The target is a BsuBI/PstI restriction endonuclease domain-containing protein from Acetobacter, and the sequence used may be only one domain of it. The site combined a helical surface with neighbouring loops, mixing charged and hydrophobic side chains. The binder was an antibody Fv. Every structure here was predicted, and every outcome was computed from those predictions rather than measured.

Target sequence: MPDAESNAATYLTLDGKVFIAPQFAIAYDKELKNGGSCPDFVALDLPKKEIIIVEVSEASSITSLIKKITERKNRWYIPAIEILQKNKIIDESWHPPRFLGIIREEILVKTRNKFQDDADVAFISVEDTAFPWKYWNQRMEKGIANKENQETIFNQ

Starting design: VH: DVQLVESGGGLVQPGGSRKLSCSASGFTFSNSAMHWVRQAPEKGLEWVAYISASGDVKYYADTVKGRFTISRDDPKNTLFLQMTSLRSEDTAMYYCVREKFIRNGFVTFFWGQGTTLTVSS VL: DIVMTQATSSVPVTPGESVSISCRSSKSYYSLAIQLFMYWFLQRPGQSPQLLIYRASNRFSGVPDRFSGSGSGTAFTLTISRLEAEDVGVYYCMQGYKFPLTFGAGTKLELK

Predicted complex (target, then binder):
Amino acid sequence: MPDAESNAATYLTLDGKVFIAPQFAIAYDKELKNGGSCPDFVALDLPKKEIIIVEVSEASSITSLIKKITERKNRWYIPAIEILQKNKIIDESWHPPRFLGIIREEILVKTRNKFQDDADVAFISVEDTAFPWKYWNQRMEKGIANKENQETIFNQ
Amino acid sequence: DVQLVESGGGLVQPGGSRKLSCSASGFTFSNSAMHWVRQAPEKGLEWVAYISASGDVKYYADTVKGRFTISRDDPKNTLFLQMTSLRSEDTAMYYCVREKFIRNGFVTFFWGQGTTLTVSS
Amino acid sequence: DIVMTQATSSVPVTPGESVSISCRSSKSYYSLAIQLFMYWFLQRPGQSPQLLIYRASNRFSGVPDRFSGSGSGTAFTLTISRLEAEDVGVYYCMQGYKFPLTFGAGTKLELK
Repeated sequence: MPDAESNAATYLTLDGKVFIAPQFAIAYDKELKNGGSCPDFVALDLPKKEIIIVEVSEASSITSLIKKITERKNRWYIPAIEILQKNKIIDESWHPPRFLGIIREEILVKTRNKFQDDADVAFISVEDTAFPWKYWNQRMEKGIANKENQETIFNQ
Repeated sequence: DVQLVESGGGLVQPGGSRKLSCSASGFTFSNSAMHWVRQAPEKGLEWVAYISASGDVKYYADTVKGRFTISRDDPKNTLFLQMTSLRSEDTAMYYCVREKFIRNGFVTFFWGQGTTLTVSS
Repeated sequence: DIVMTQATSSVPVTPGESVSISCRSSKSYYSLAIQLFMYWFLQRPGQSPQLLIYRASNRFSGVPDRFSGSGSGTAFTLTISRLEAEDVGVYYCMQGYKFPLTFGAGTKLELK
């Protein structure tokens, strides 16, 4: 089975301007009390200077993912900034991280509604990432999906 | 409209206990991390406690550790601060503070109007 | 703990002038993360604090453009150009990066 993470990687890197780190391991830091996580990808959109935490899930239940997303500041955002800054990959010109969930279409609407007030969180269909012709034009024109375009970034 | 309304302050004797409440409306309370911040009379601001959106992660200022407990009741849209072993230096205005993620920023803060706790003999 | 230092406790001001308020953090090797989580609040007399600046330099919604934030590393500045009488009050910097979250001691602007 071509796995969902391979399809997500194709979507993320389609324009040749995004670098991804798959299975981005973040060690737990006892002193800072953060980390201990491994997002499926950290994507760096170089022209836009964006850090995107990406989770890919084929699960039909979103309870565990929702809890992780509500904790995103300490679980993912701060530790990712620290690692990327320590390795001199990012600087002060970069935007705060945002989150992209690549999840099953059947749970897409209810998950988007749960986070409708969270401007940094967006979701797209994992099934749609299997078909590059569905997203090629919009992905090239608009970049990686965000809150404002998450419902329109895939062509029918 | 977003509102945060604190209550439960008042006069308490040293060594006593008190539970502060913060009633939240106008946003999805269960998605927001929350703080308590206090301000002693004619003094600056001091962060007191934090609770994550899930309620699983809590942090406290050293000055209140072991005496104060932050908690939340998401079905009732209410944040709490249970205070015990109160001291005169706990006398302050207590603010309920909401974290909000925004576009073009990471986290912003929305403050309630506060409730005054006075610890005096 | 990250200590936020506002060395000046009070500044007498006159409407129309420009004034700058300084804030310094104690930990320099966290400077990018502190810059991303660096805030300025204004507390007017009798009111709760209100957010002015986030990310060290971004004005919050509804804040007049006479307020500007700048700085990097460990040194941060809030500048008020063409100060108005309503701008009096106490200004606090805060870092929201590491627990415990910490505020500066405050800088009070008072009319001369």

Numbering is sequential along each chain. Binder residues are marked VH or VL, and unmarked residues belong to the target. At the start, VH reached K67, K73 and the stretch from K114 to D120, while VL lay against I78, I81, E82 and Q85.

## Design 1

The first replacement was VL L36Y, in CDR-L1, where leucine had rested against I81. The design ranked better and became the running best. Tyrosine kept I81, added H95 and P96, and hydrogen-bonded to the W94 backbone. Its larger ring probably helped by spanning helix and loop.

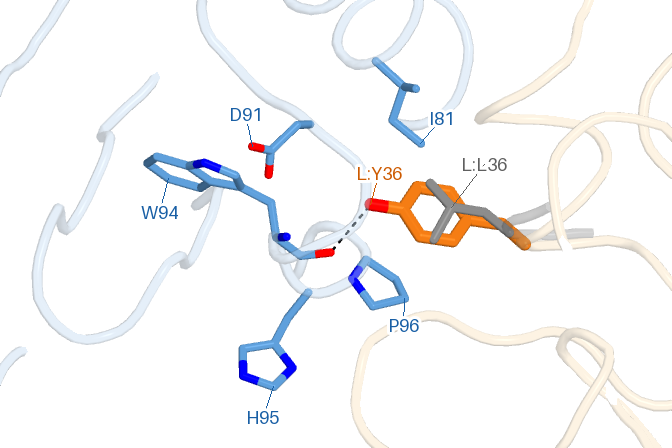
VL L36Y beside I81, W94, H95 and P96, with the old side chain gray, the new one orange and target residues blue. In every panel, a dashed line is a polar contact in that particular model; the text goes by what most predictions agree on, which may be fewer bonds.

## Design 2

VH N104R/VH F106D/VL L101F changed both CDR3 loops. VH N104 had grazed H95, P96 and P97, VH F106 had leaned on P96, and VL L101 had no stable contact. Predicted affinity increased, making this the running best. The arginine formed a salt bridge with E50 and a hydrogen bond to H95, the aspartate stayed on P96, and the phenylalanine brushed K73. The new charge pair may have helped, but no replacement was tested alone.

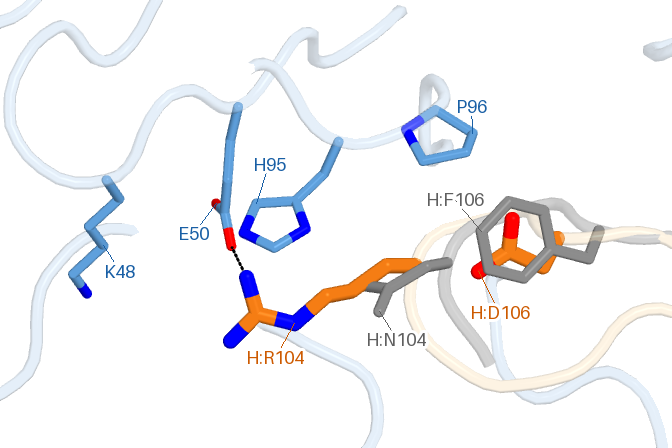
VH N104R/VH F106D near E50, H95 and P96.

## Design 3

Next came VH Y50H/VH V107L/VL F37I. VH Y50 had hydrogen-bonded to N74, VH V107 had touched K73, and VL F37 had covered K73, I78 and I81. The design ranked far worse. Leucine retained K73, but histidine made no lasting contact and isoleucine only skimmed I78. The VL G96 backbone also lost its hydrogen bond to K73. Removing a broad ring from the hydrophobic patch plausibly contributed.

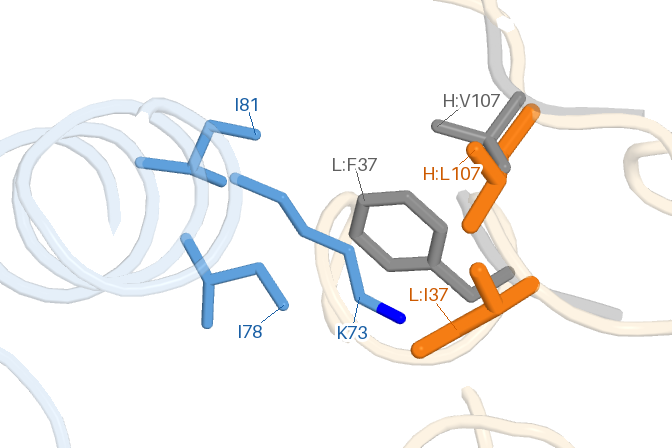
VL F37I/VH V107L with K73, I78 and I81.

## Design 4

VL Q35S shortened a CDR-L1 residue that had just reached E92. Predicted affinity was essentially unchanged, and the running best stood. Serine made no stable contact, suggesting that the glutamine had contributed little.

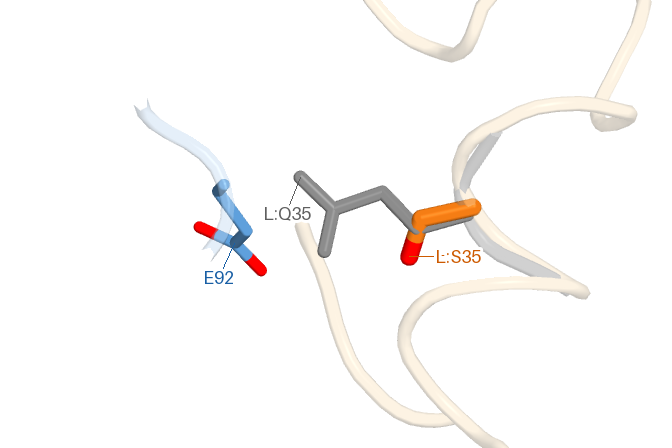
VL Q35S near E92.

## Design 5

In VH I102L/VL F37W/VL R55Y, the old residues had respectively grazed A119 and D120, covered K73, I78 and I81, and touched P96. The predicted effect was negative. All three kept those partners, and the tyrosine added hydrogen bonds to the E92 and W94 backbones. However, VH E99 lost its salt bridge with K73, which may have outweighed the additions.

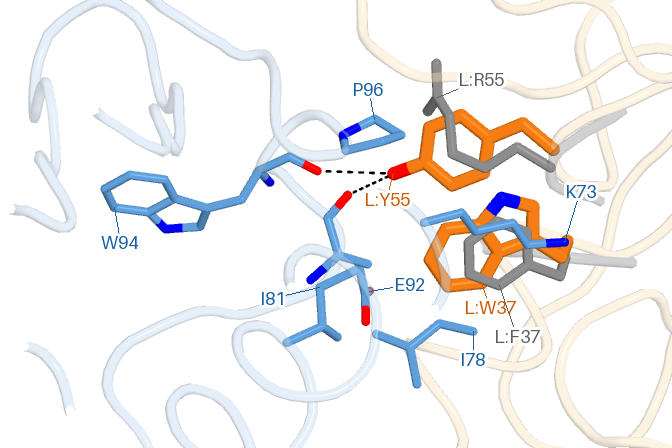
VL F37W/VL R55Y among K73, I78, I81, E92, W94 and P96.

## Design 6

VH T28H/VH N31Y/VL G96E altered CDR-H1 and CDR-L3. VH T28 had hydrogen-bonded to D117. VH N31 had touched F115 and bonded to D118 and the K114 backbone, while the VL G96 backbone had bonded to K73. Predicted affinity was much lower. Histidine kept D117 and glutamate gained a salt bridge with K73, but tyrosine retained only K114. VH V107 also left K73, and VL F37 left I81. The bulkier side chains may have disturbed a close fit.

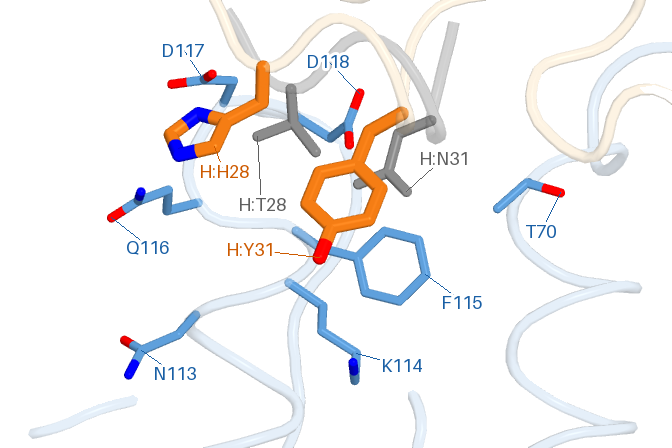
VH N31Y/VH T28H beside K114, F115, D117 and D118.

## Design 7

The replacements were VH Y59V/VH R103K/VL Y36W. VH Y59 had bonded to the E31 and L32 backbones, VH R103 had brushed A119, and VL Y36 had bridged I81, W94 and P96. The design ranked about the same and was not kept. Valine lost contact, lysine paired with E148, and tryptophan spread over I81, W94, H95 and P96 without the hydrogen bond. Gains and losses may have cancelled.

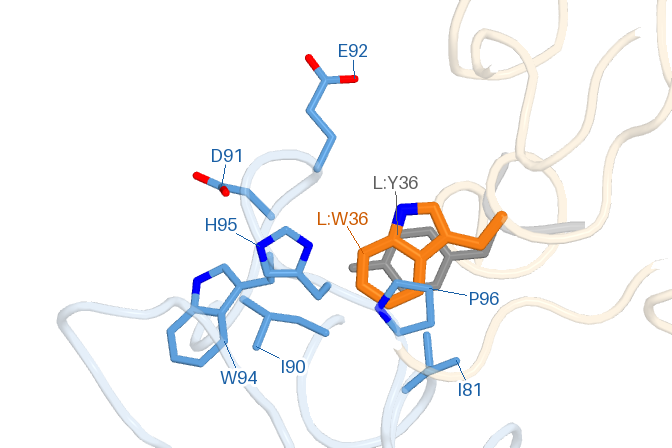
VL Y36W against I81, W94, H95 and P96.

## Design 8

Before VH F27L/VH D106W/VL L32M, VH F27 had skimmed D117 and VH D106 had touched P96. VL L32 had nestled against Q85, I90, D91 and E92. The combination was predicted to diminish binding. Leucine lay against D117, tryptophan stayed on P96, and methionine lost E92. The backbones of VH T28 and VL G96 lost their hydrogen bonds to D117 and K73, so the cost may have been indirect.

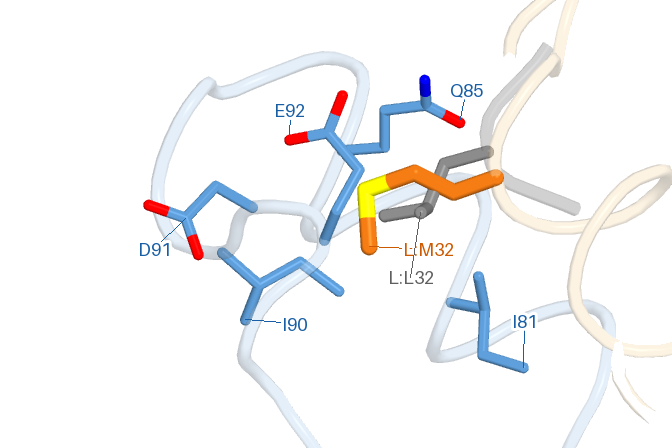
VL L32M with Q85, I90, D91 and E92.

## Design 9

VH F101V replaced a CDR-H3 ring that had sat among R72, K73, Y77 and D120. Predicted affinity decreased sharply. Valine reached only D120, while VH N31 lost F115 and VL F37 lost I81. This single replacement suggested that the ring both filled its own site and steadied contacts elsewhere.

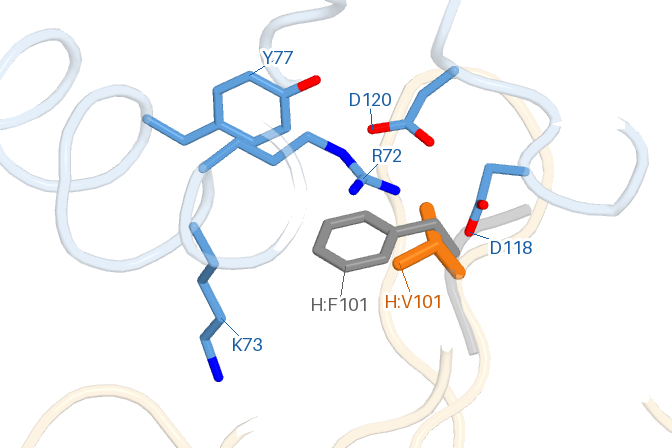
VH F101V among R72, K73, Y77 and D120.

## Design 10

VH N31T/VH R103P/VL S31P changed an asparagine that had engaged K114, F115 and D118, an arginine that had grazed A119, and a serine that had grazed Q85. These replacements were predicted to boost binding and were carried forward as the running best. Threonine lay against K114 and F115 and kept the hydrogen bond to D118. The VH proline settled onto A119, while the VL proline still only brushed Q85. Hydrogen bonds from VH Y50 to N74 and VH S54 to E71 disappeared, as did an unfavorable approach of VH D56 to E71. Closer packing or stiffer loops might explain the gain.

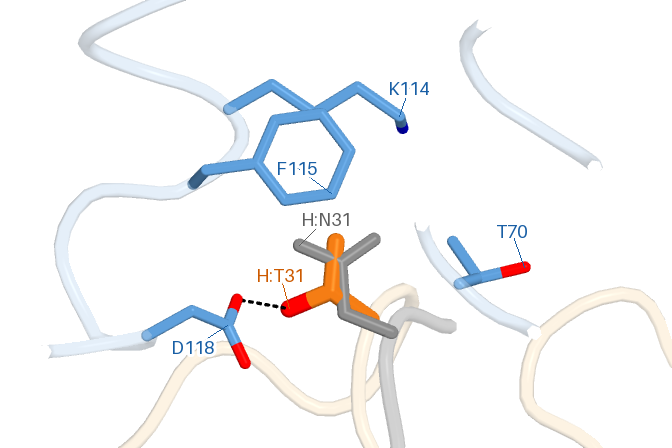
VH N31T beside K114, F115 and D118.

## Design 11

VL L32T put a small polar residue where leucine had contacted Q85, I90, D91 and E92. The predicted effect was neutral, so leucine stayed. Threonine lost I90, and the backbone hydrogen bond to Q85 passed to VL A33, which perhaps cushioned the change.

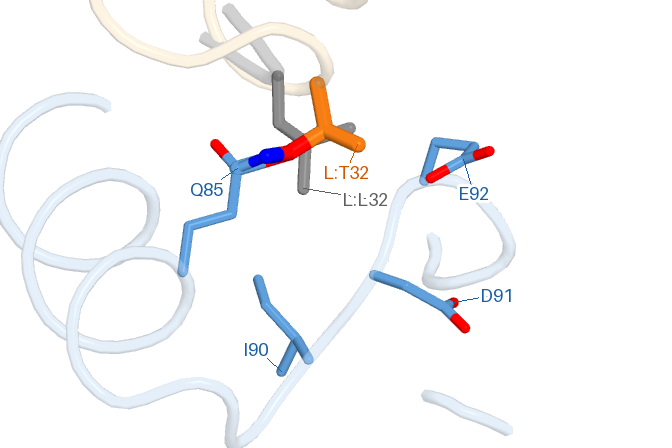
VL L32T near Q85, I90, D91 and E92.

## Design 12

VL L32Y tried a ring in place of the same leucine, between Q85 and the I90 to E92 loop. Predicted affinity again held steady, leaving the running best in place. Tyrosine also lost I90, with VL A33 bonding to Q85. The position appeared tolerant of different sizes.

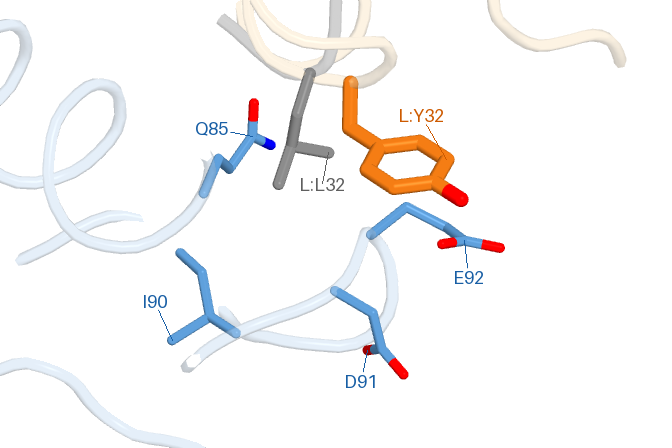
VL L32Y near Q85, I90, D91 and E92.

## Design 13

VH Y59F/VH F101I/VL G96A followed. VH Y59 by now had no stable contact, VH F101 lay on R72, Y77 and D120, and VL G96 bonded to K73. The design ranked worse. The new phenylalanine stayed clear of the target, and alanine preserved the K73 bond. Isoleucine gained a backbone hydrogen bond with A119 but lost R72 and Y77, making the missing ring a likely cause, as with valine.

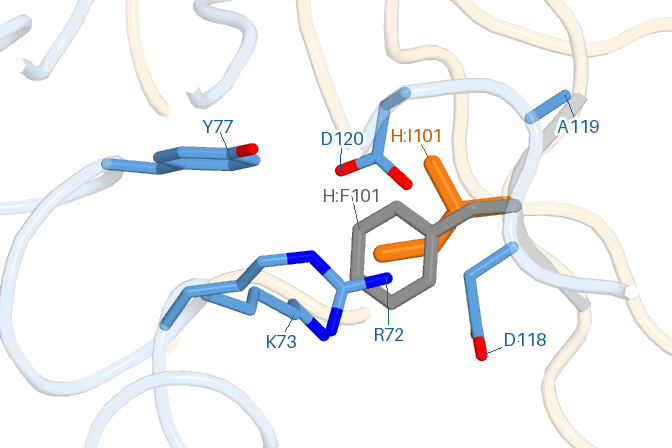
VH F101I with R72, Y77, A119 and D120.

## Design 14

With VH R104K/VH V107E/VL Y30H, the residues replaced had respectively engaged E50 and H95, brushed K73, and touched E82. The predicted effect was strongly negative. Histidine kept E82, while glutamate found no partner. Lysine retained E50 but lost H95 and came near the positive R98. VH T31 also lost its bond to D118, and VH F101 lost R72. Poorly placed charges may have unsettled the interface.

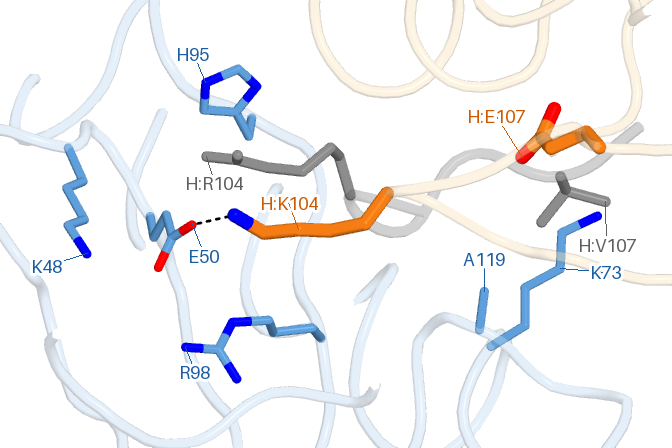
VH R104K/VH V107E near E50, K73, H95 and R98.

## Design 15

VL K98W replaced a CDR-L3 lysine that had formed a salt bridge with E82. The ranking hardly moved, and lysine was retained. Tryptophan only skimmed E82, so the salt bridge appeared dispensable.

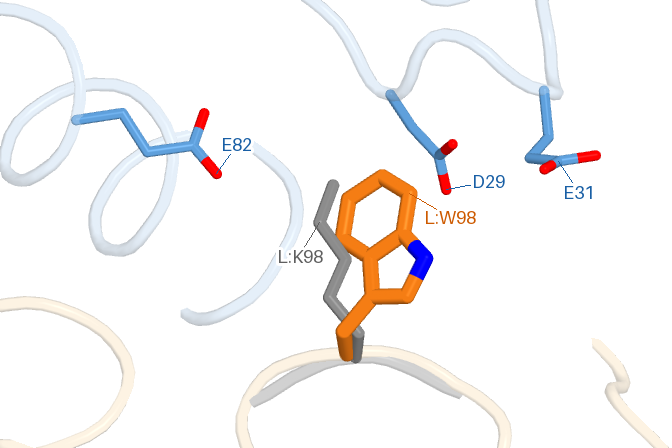
VL K98W near E31 and E82.

## Design 16

VH G105D/VL L32D/VL R55P changed a glycine that had grazed P96, P97 and D120, the leucine beside Q85, I90, D91 and E92, and a CDR-L2 arginine on P96. The design ranked far worse. No reliable bound arrangement was predicted, so new contacts could not be read. The aspartates may have been repelled by nearby acidic residues, or losing glycine and adding proline may have distorted the loops.

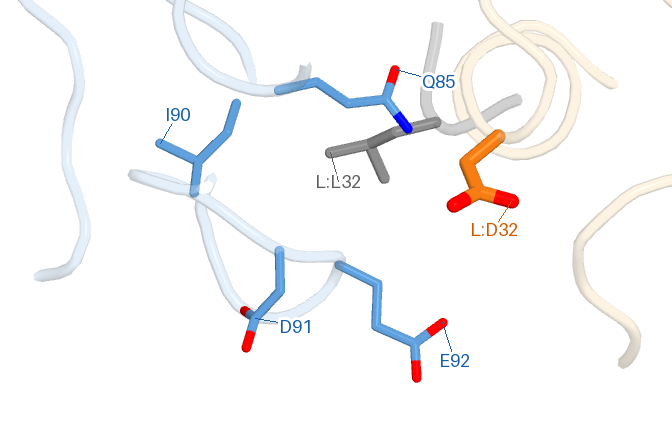
VL L32D, laid onto the earlier design's pose, beside Q85, I90, D91 and E92.

## Design 17

In VH Y59L/VH P103V/VH R104S, the tyrosine had lacked stable contacts, the proline had rested on A119, and the arginine had engaged E50 and H95. Predicted affinity stayed about level, and nothing was carried forward. Leucine reached E31, valine brushed A119 and E148, and serine skimmed H95 and P96. The E50 salt bridge was therefore either of modest value or offset by new packing, including VH F101 on K73.

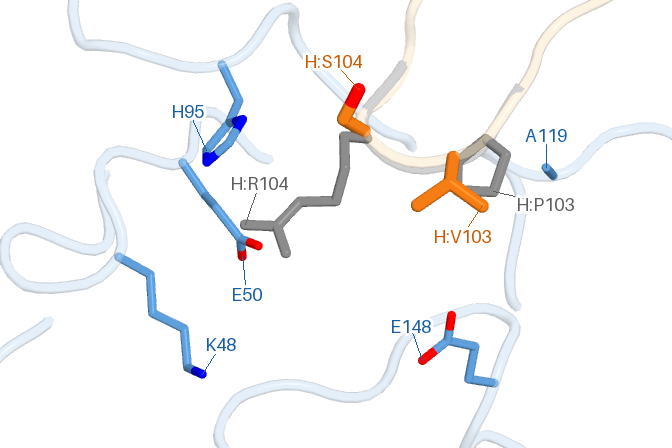
VH R104S/VH P103V near E50, H95, A119 and E148.

## What the predictions favor

Design 10 was the overall best. It carried VH N31T/R103P/N104R/F106D and VL S31P/L36Y/L101F, and it ranked far better than the start, with a confidently predicted interface.

Final design: VH: DVQLVESGGGLVQPGGSRKLSCSASGFTFSTSAMHWVRQAPEKGLEWVAYISASGDVKYYADTVKGRFTISRDDPKNTLFLQMTSLRSEDTAMYYCVREKFIPRGDVTFFWGQGTTLTVSS VL: DIVMTQATSSVPVTPGESVSISCRSSKSYYPLAIQYFMYWFLQRPGQSPQLLIYRASNRFSGVPDRFSGSGSGTAFTLTISRLEAEDVGVYYCMQGYKFPFTFGAGTKLELK

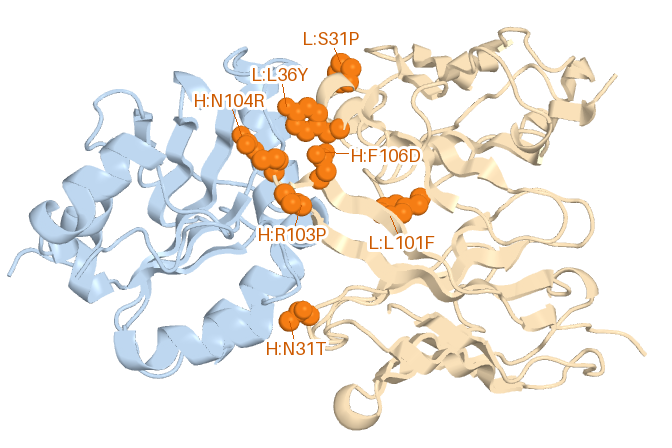
The final complex, with the target pale blue, the binder pale orange and side chains that differ from the start as orange spheres.

The predictions favored aromatic rings at the core of the interface. Single replacements supported phenylalanine at VH 101, against R72, Y77 and D120, and tyrosine at VL 36, between I81 and the W94 to P96 loop. Evidence from combined replacements also favored phenylalanine at VL 37, over K73, I78 and I81.

Around that core, the best predictions used small polar residues at VH 28 and VH 31 for D117 and D118. They held K73 with VH E99 and the backbone of VL G96. Arginine at VH 104 suited E50 and H95 but was not essential, while VL 32, VL 35 and VL 98 tolerated the single replacements tried.

The predictions argued most clearly against swapping the VH 101 ring for an aliphatic side chain. More tentatively, they discouraged bulk at VH 31 or VL 96, extra acids near the target's acidic loops, and changes that disturbed the contacts around K73.